Sequence edits to a minibinder against a putative Salmonella dehydrogenase

The starting design was an 88-residue minibinder that could not be placed with confidence anywhere on its target, a putative dehydrogenase protein from Salmonella enterica I. All structures and changes in binding described here were predicted by computer, and none was measured in the laboratory.

Target sequence: MQRLTVYSHPLRIIWQEAPIGRLLQGATPVYAKTLISRLFTLCAQAHSAAAALLLFPEEKPDMQAAQQELARETLRRALTDWLPLFSHRQATAEEWALLRRGELSPLTSTIFFDDDPQTWLAAGVKGWEAWFLQERSETARWLAASV

Starting design: MIFSLVFLFPGKDGGIVFLQITIIQKEDGKVVIKITASNIDDDGNSVSLIIKLTISPDDSVLRVTYIKRNNDDDDDDDVEERIYRFKN

Predicted complex (target, then binder):
């Protein structure tokens, strides 16, 4: 079994030597997606930090840019995987264009919160209940369809 | 079986909103969905939301538990529960 902790090589070798293929043998699609999401999130943060140190050793990485890149990557996974599997549709050309331009707020609102994330988090139970019942985001619609 | 997605969103005030959605599909067909969201501000103070949805097909009931937690201090959790009957 390949280990995630083999670091003598660049990220390409980590993914090739990662136990993804062995962990996925016999696994259901839902279980496989869970493992990939966790491994990808951890590796993306490590990769970004390592690249910044190698390319700009005298300069601290721009953490806001790194956070935007992580959010862009996770939204790309949402367009690629979430919408077909759970919303039963493909991402539209406009949704892809928003992602390419880095305009993440409309995707975040449409797919998850029907608002910005901090306002949604601060809304309280009445606000979260309204969000769930109004079904204005793909996540709320998926939750409603799951019951 | 467990399916989990993790998302990061930049905050307007320099904070970070962290969102994790975990889906647990049990062998008997029951589904548990756990949504965990938190915001950590510049001072390290955090507010966390935990929403747990328990879907029982036999009862046609969705149970939703909302938990608000400050600074990982579960002694002061603000907990509310809602029960929804869903239609076929």
């Amino acid at each position: 079994m390949q280990r995630l902790t083999v670091y003598s090589h660049p990220l390409r070798i980590i993914w090739q030597e990662a136990p993804i293929g062995r962990l996925l043998q016999g696994a259901t699609p839902v279980y496989a997606k869970t493992l990939i999401s966790r491994l990808f999130t951890l590796c993306a943060q490590a990769h970004s930090a390592a690249a910044a140190l190698l390319l700009f050793p005298e300069e601290k990485p721009d953490m806001q840019a790194a956070q935007q890149e992580l959010a862009r990557e996770t939204l790309r996974r949402a367009l690629t995987d979430w919408l077909p599997l759970f919303s039963h549709r493909q991402a539209t050309a406009e949704e892809w264009a928003l992602l390419r331009r880095g305009e993440l707020s409309p995707l975040t609102s449409t797919i998850f919160f029907d608002d910005d994330p901090q306002t949604w988090l601060a809304a309280g139970v009445k606000g979260w209940e309204a969000w769930f019942l109004q079904e204005r985001s793909e996540t709320a619609r998926w939750l409603a369809a799951s019951v | 079986m467990i399916f989990s997605l993790v998302f990061l969103f930049p905050g307007k005030d320099g904070g970070i909103v962290f969102l994790q959605i975990t889906i647990i599909q049990k062998e008997d067909g029951k589904v548990v969905i756990k949504i965990t969201a938190s915001n950590i501000d510049d001072d390290g103070n955090s507010v966390s939301l935990i929403i747990k949805l328990t879907i029982s097909p036999d009862d046609s009931v969705l149970r939703v538990t909302y938990i608000k937690r400050n600074n990982d201090d579960d002694d002061d959790d603000d907990v509310e529960e809602r029960i929804y009957r869903f239609k076929n």

Each trial was made on, and compared with, the best design up to that point, called the incumbent. Edits always refer to binder positions.

1. L8H+F9W was predicted to be harmful. The edits put a more polar ring and a bulkier ring side by side on the binder's first strand. Neither design had a reliable placement on the target, so contacts could not explain the loss. The starting design remained the incumbent.

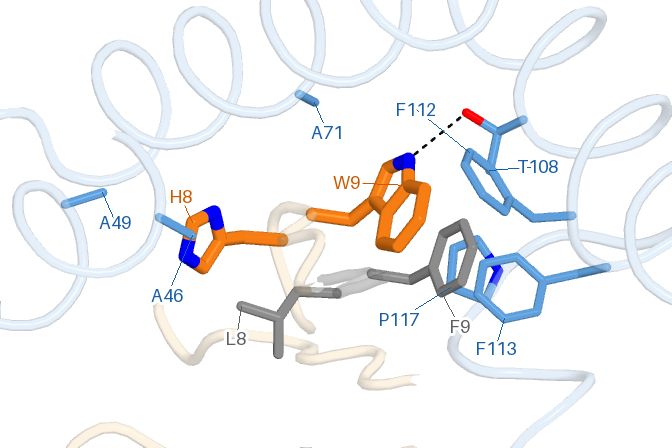
L8H+F9W is shown with target residues including Ala71, Phe112 and Phe113, with old side chains in gray, new ones in orange and the target's in blue. These views use one predicted model apiece and draw its polar contacts as dashes; the description keeps to bonds found in a majority of the models.

2. L8F+D78E gave a large predicted gain and became the incumbent. The binder now took up a defined position, in which Phe8 on the first strand lay against target Leu70 and made a backbone hydrogen bond to target Thr74. Glu78, on the sixth strand, had no consistent partner. The larger nonpolar side chain at position 8 may have helped seat the first strand, although the two edits were not tested separately.

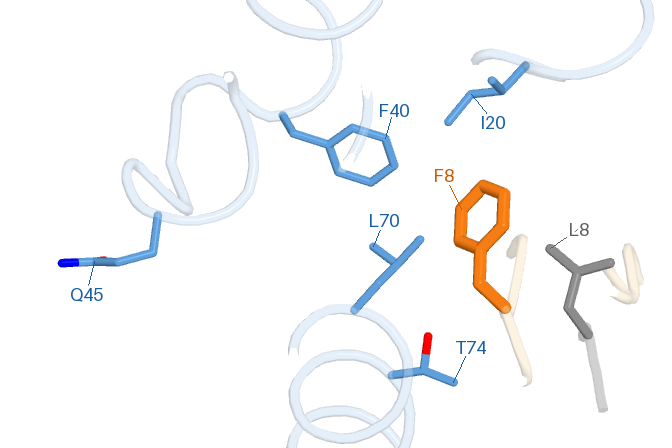
L8F is shown with target residues including Leu70 and Thr74.

3. F18L+N39R produced a large predicted loss and was discarded. In the incumbent, Asn39 on the third strand touched and hydrogen-bonded to target Gln118, while Phe18 on the second strand made no lasting contact. The variant could no longer be placed reliably. A long, charged arginine may have fitted poorly where a short amide had served, but an effect of F18L could not be excluded.

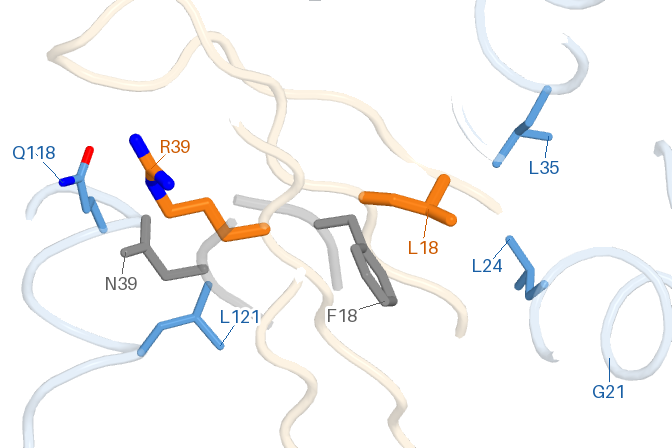
F18L+N39R is shown with target residues including Gln118 and Leu121.

4. K12R+D42L+F86W was predicted to be harmless, but offered no advantage and was not kept. Like the lysine it replaced, loop residue Arg12 formed a salt bridge with target Asp116 and a backbone hydrogen bond to Gln118. It also packed against Gln118 and hydrogen-bonded to target Thr119. Meanwhile the binder shifted, position 42 lost its salt bridge to target Lys60, and position 86 left target Val147. These gains and losses may have cancelled.

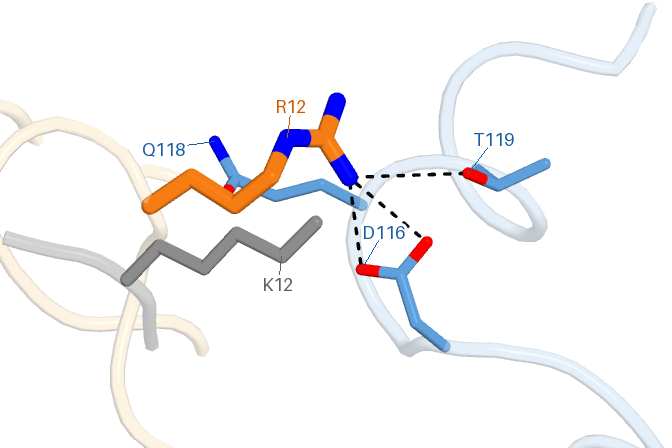
K12R is shown with target Asp116, Gln118 and Thr119.

5. L5F+P10L was predicted to be helpful and was carried forward. On the first strand, Leu5 had touched only target Trp82, whereas Phe5 also reached target Ile13 and Phe86. Leu10 kept the proline's contact with target Ala71 and added Gln67. As the binder moved, its Leu53 met target Trp128, its Lys12 traded the salt bridge with Asp116 for a backbone hydrogen bond, and backbone bonds to target Gln67 and Gln118 disappeared. Broader nonpolar coverage and removal of a proline, which suits strands poorly, were both plausible causes.

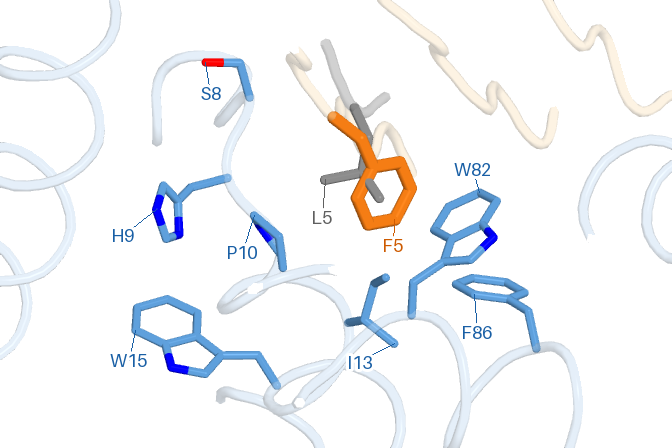
L5F is shown with target residues including Ile13, Trp82 and Phe86.

6. K12P+D77V was predicted to be very harmful, and the incumbent stood. Both edits lay in loops, and together they left the binder without a dependable placement. Lys12 had rested on target Asp116 and made a backbone hydrogen bond to it, while Asp77 had no regular contact. Proline restricts the backbone and lacks an amide hydrogen, which made K12P the likelier, though unproven, cause.

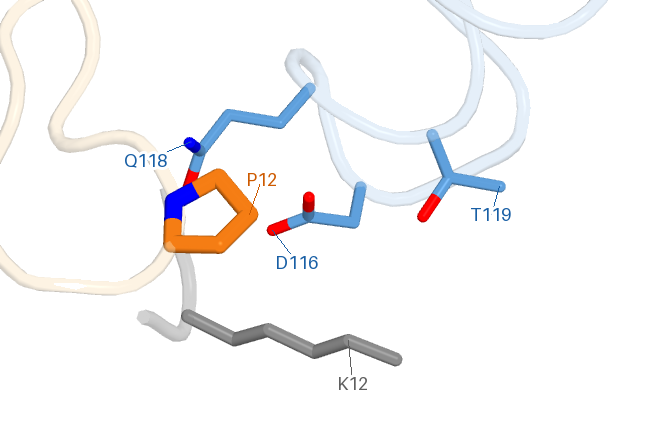
K12P is shown with target Asp116, Gln118 and Thr119, with the variant overlaid on the earlier design's pose.

7. K34D+R82E resulted in a predicted loss and was dropped. Arg82 on the sixth strand had formed a salt bridge with target Glu129, and Glu82 instead placed a negative charge beside that carboxylate. The binder shifted, separating its Leu53 from target Trp128 and its Phe86 from target Val147. Position 34 had no steady partner in either design, so charge reversal at position 82 was the simplest explanation.

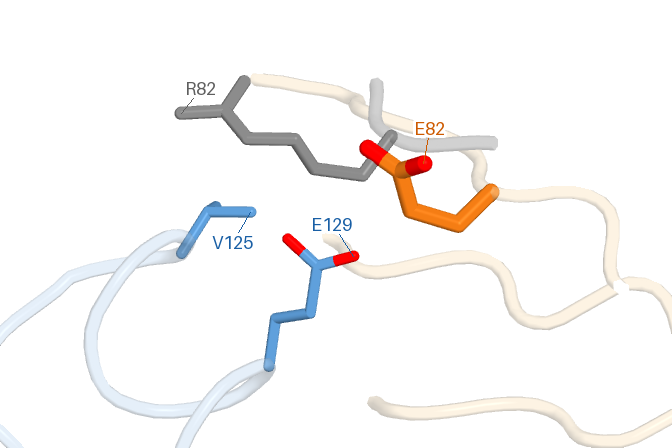
R82E is shown with target Val125 and Glu129.

8. F3L+E80D left predicted binding about the same and was not adopted. Phe3 on the first strand had only grazed target Tyr7, whereas Leu3 lay against target Leu4 and Ile13. Asp80 on the sixth strand made fuller contact with target Val125, and the repositioned binder gained packing on target Leu85, Phe86 and Ser146. Added contacts alone evidently did not ensure a better design.

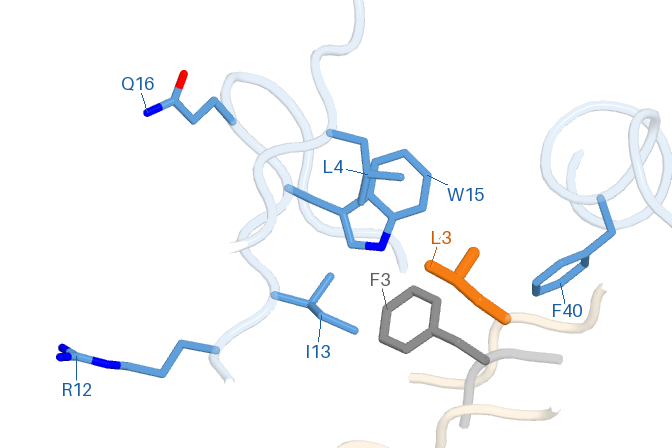
F3L is shown with target residues including Leu4, Ile13 and Trp15.

9. M1D+F3Y was predicted to be neutral, leaving the incumbent in place. The binder moved, but position 1 had no persistent contact before or after, and Tyr3 gave up only a marginal touch on target Tyr7. The tip of the first strand appeared to contribute little in this design.

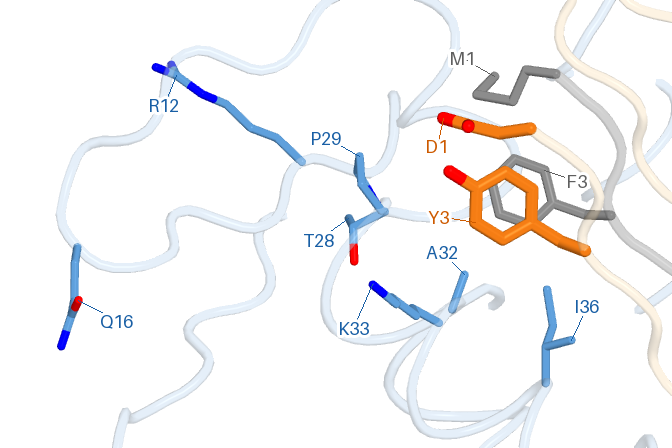
M1D+F3Y is shown with target residues including Arg12, Gln16 and Lys33.

10. D42W+E80N brought neither a predicted gain nor a loss and was set aside. Loop residue Trp42 reached target Met63, where the aspartate had lacked a partner, and Asn80 settled against target Val125. In the shifted pose, binder Lys12 and Asp13 gained hydrogen bonds in the region of target Gln118 and Thr119. The contacts did not explain why these additions brought no benefit.

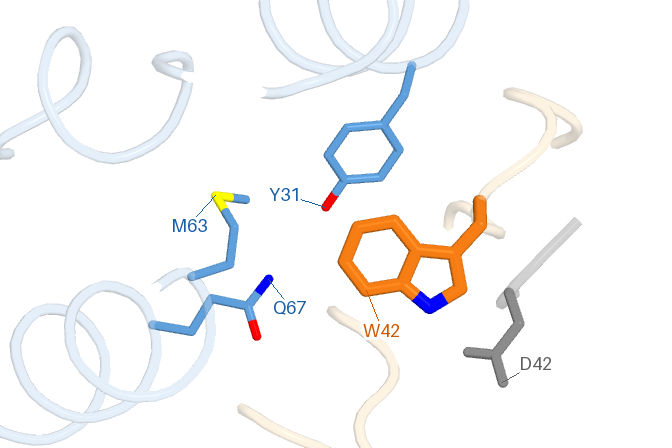
D42W is shown with target Tyr31, Met63 and Gln67, with the old binder overlaid on the new pose.

11. I35Q+I51M+F86M led to a large predicted loss and was rejected. The original residues, on the third, fourth and sixth strands, had rested on target Leu143, Trp128 and Val147, respectively. With a polar glutamine and two flexible methionines in their place, the binder found no well-defined position. Disruption of a shared hydrophobic surface was a reasonable inference, but no single edit could be blamed.

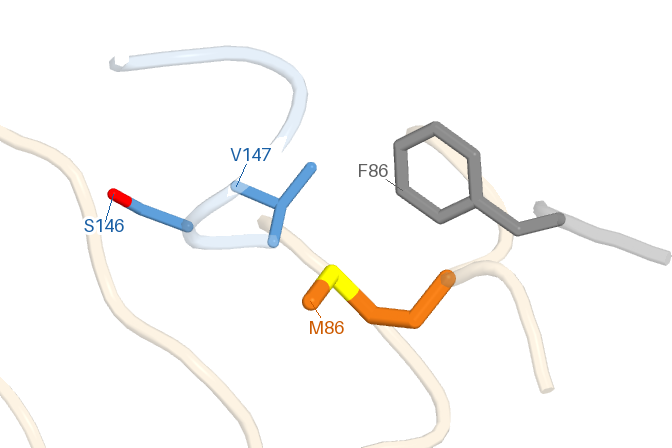
F86M is shown with target Ser146 and Val147, with the variant overlaid on the earlier design's pose.

12. F18E+T22V+Y66N yielded a large predicted gain and became the incumbent. On the second strand, Glu18 gave up the phenylalanine's contact with target Ala50, and position 22 still had no steady partner. On the fifth, Tyr66 had packed against target Val125 and Trp128, whereas Asn66 only brushed Gly124 and Val125. The binder resettled, bringing its Phe5, Val17 and Ile23 onto target Leu85, Leu121 and Phe86, respectively, while losing some packing on target Trp128, Trp142 and Leu143. The edited residues' own contacts did not account for the gain, which may have come from a better overall seating of the strands.

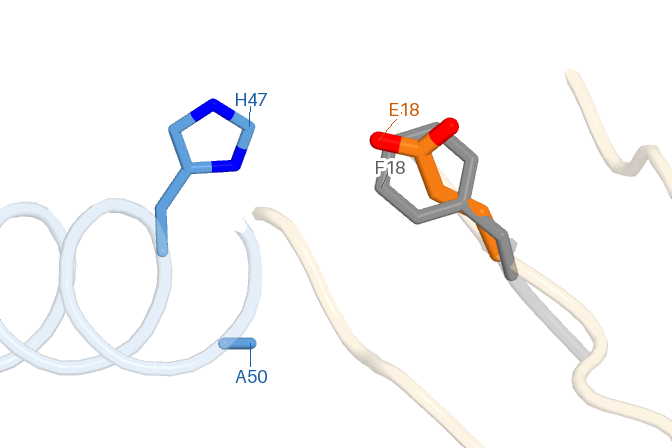
F18E is shown with target His47 and Ala50.

13. L19M+S48T was predicted to be harmless but did not displace the incumbent. Met19 on the second strand lay against target Phe112 and Phe113, as the leucine had, suggesting that this aromatic patch accepted either nonpolar side chain. Position 48 lost a faint contact with target Leu121, and binder Phe5 left target Leu85, at no evident cost.

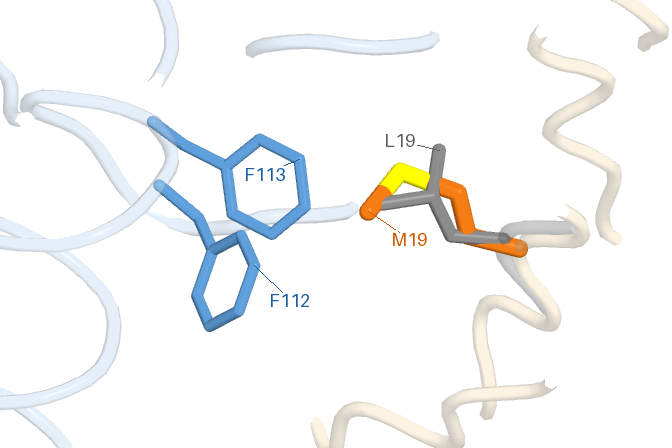
L19M is shown with target Phe112 and Phe113.

14. V47A+Y84K was predicted to be strongly harmful and was discarded. Tyr84 on the sixth strand had packed against target Trp128 and Glu129 and hydrogen-bonded to the latter. Lys84 kept none of this, despite having a charge complementary to Glu129. On the fourth strand, the smaller Ala47 scarcely reached target Leu121, on which the valine had rested. New contacts elsewhere in the shifted binder did not compensate, and the loss of packing at either edited site could have been responsible.

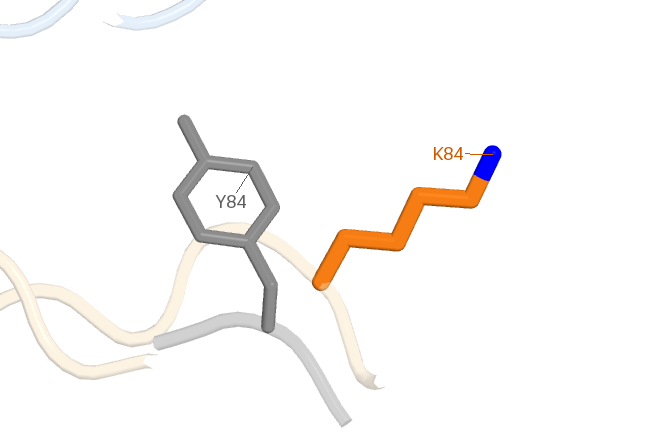
Y84K is shown with the old binder overlaid on the new pose and no target residue near enough to draw.

15. I2V+F7Q+L62Y gave a large predicted loss and was not kept. Phe7 on the first strand had contacted target Thr74, Trp82 and Phe112. Gln7 gained a hydrogen bond to Thr74 but lost both aromatic partners. On the fifth strand, Tyr62 lost the leucine's contacts with target Trp128 and Phe132, while position 2 remained uninvolved. Binder Phe5 and Phe9 also shed contacts as the pose changed. One new hydrogen bond apparently could not replace hydrophobic packing lost in two regions.

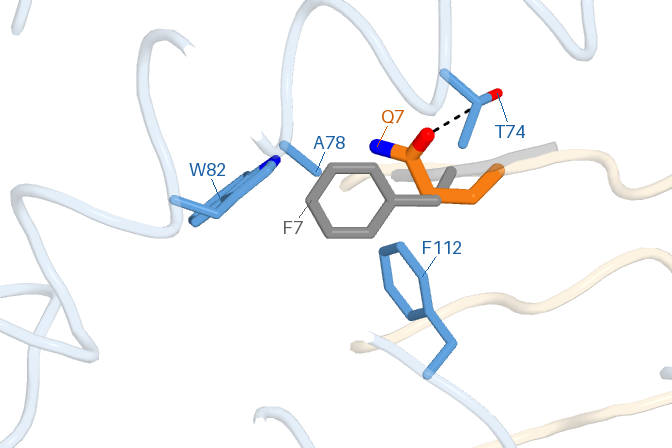
F7Q is shown with target Thr74, Ala78, Trp82 and Phe112.

16. F8T+D13S made no appreciable difference to predicted binding, and the incumbent was retained. Thr8 touched target Leu70, whereas Phe8 had by now come to rest on target Ala50, and the backbone hydrogen bond to target Thr74 survived. Loop position 13 skimmed target Gln118 in both designs. An aromatic ring at position 8 therefore seemed dispensable at this stage, perhaps because threonine also suits a strand and preserved the backbone contact.

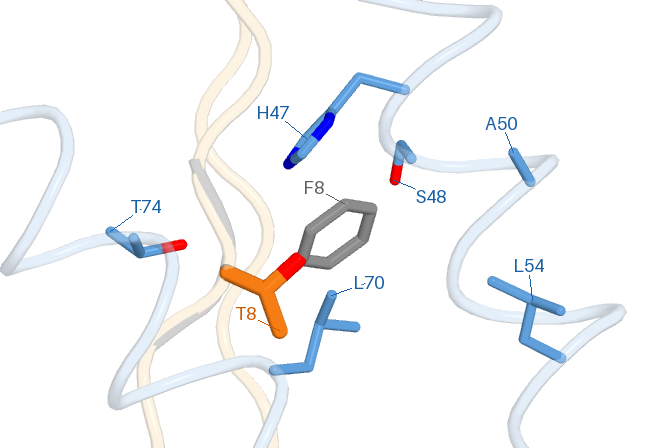
F8T is shown with target residues including Ala50, Leu70 and Thr74.

17. L10I+I51R caused a large predicted loss and was rejected. Ile10 kept target Gln67 and exchanged Gln68 for Ala71, a modest change. Arg51 on the fourth strand still touched target Trp128, and also reached Gly124 and Leu121, hydrogen-bonding to the latter's backbone. The binder shifted, however, and despite some new packing, its Gly15, Val47 and Leu49 parted from target Gln118, Leu121 and Trp120, respectively. A long, charged side chain within a nonpolar patch was the more plausible cause, although it was not tested alone.

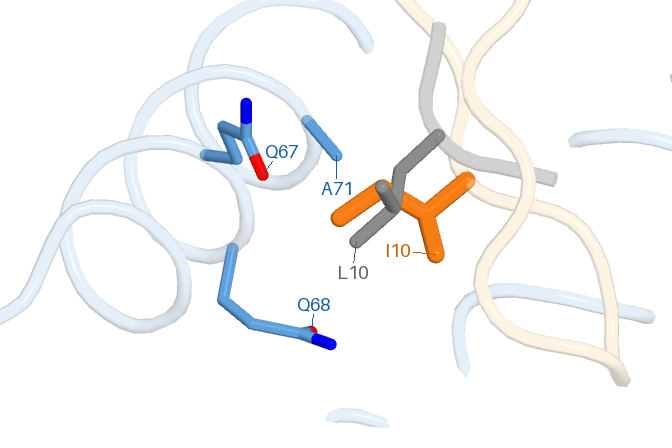
L10I is shown with target Gln67, Gln68 and Ala71.

The best design overall came from trial 12 and carried L5F+L8F+P10L+F18E+T22V+Y66N+D78E. It showed a large predicted gain over the start and had a confidently modelled interface.

Final design: MIFSFVFFFLGKDGGIVELQIVIIQKEDGKVVIKITASNIDDDGNSVSLIIKLTISPDDSVLRVTNIKRNNDDDDDDEVEERIYRFKN

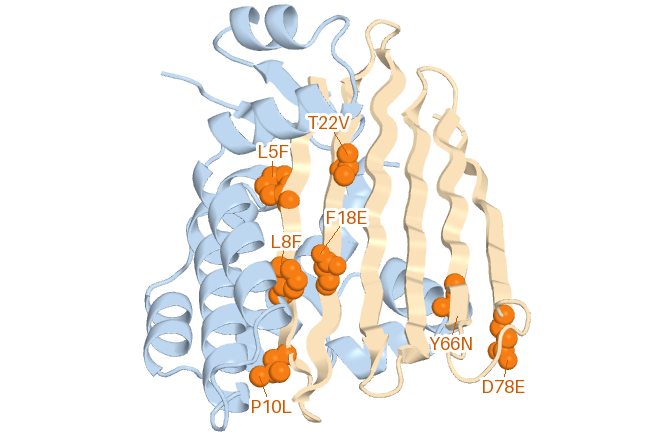
The whole final complex is shown with the target in pale blue, the binder in pale orange and the side chains that differ from the start as orange spheres.

Against this target, the predictions favored a broad hydrophobic face of strands laid over a mostly helical site. In one region, binder Phe5, Phe7, Phe9, Leu19, Ile21 and Ile23 covered target Trp82, Leu85, Phe86, Phe112 and Phe113. Aromatic rings appeared to suit positions 5 and 7, and either leucine or methionine served at 19. In the other region, aliphatic side chains at binder positions 35, 47, 49, 51 and 62 met target Trp120, Leu121, Trp128, Phe132 and Leu143.

The favored polar contacts were a salt bridge from binder Arg82 and a hydrogen bond from Tyr84, both to target Glu129, along with backbone hydrogen bonds from binder positions 8, 12 and 15 to target Thr74, Asp116 and Gln118. Binder positions 1, 3, 13, 42, 48 and 80 tolerated the replacements tried.

Because every trial combined edits, the cautions for single positions remained inferences. The predictions disfavored polar or charged side chains at binder positions 7, 35 and 51, a smaller residue at 47, tyrosine at 62, proline at 12, arginine at 39, lysine at 84 and a negative charge facing target Glu129. Overall, they favored keeping the nonpolar face intact over adding contacts at its edges.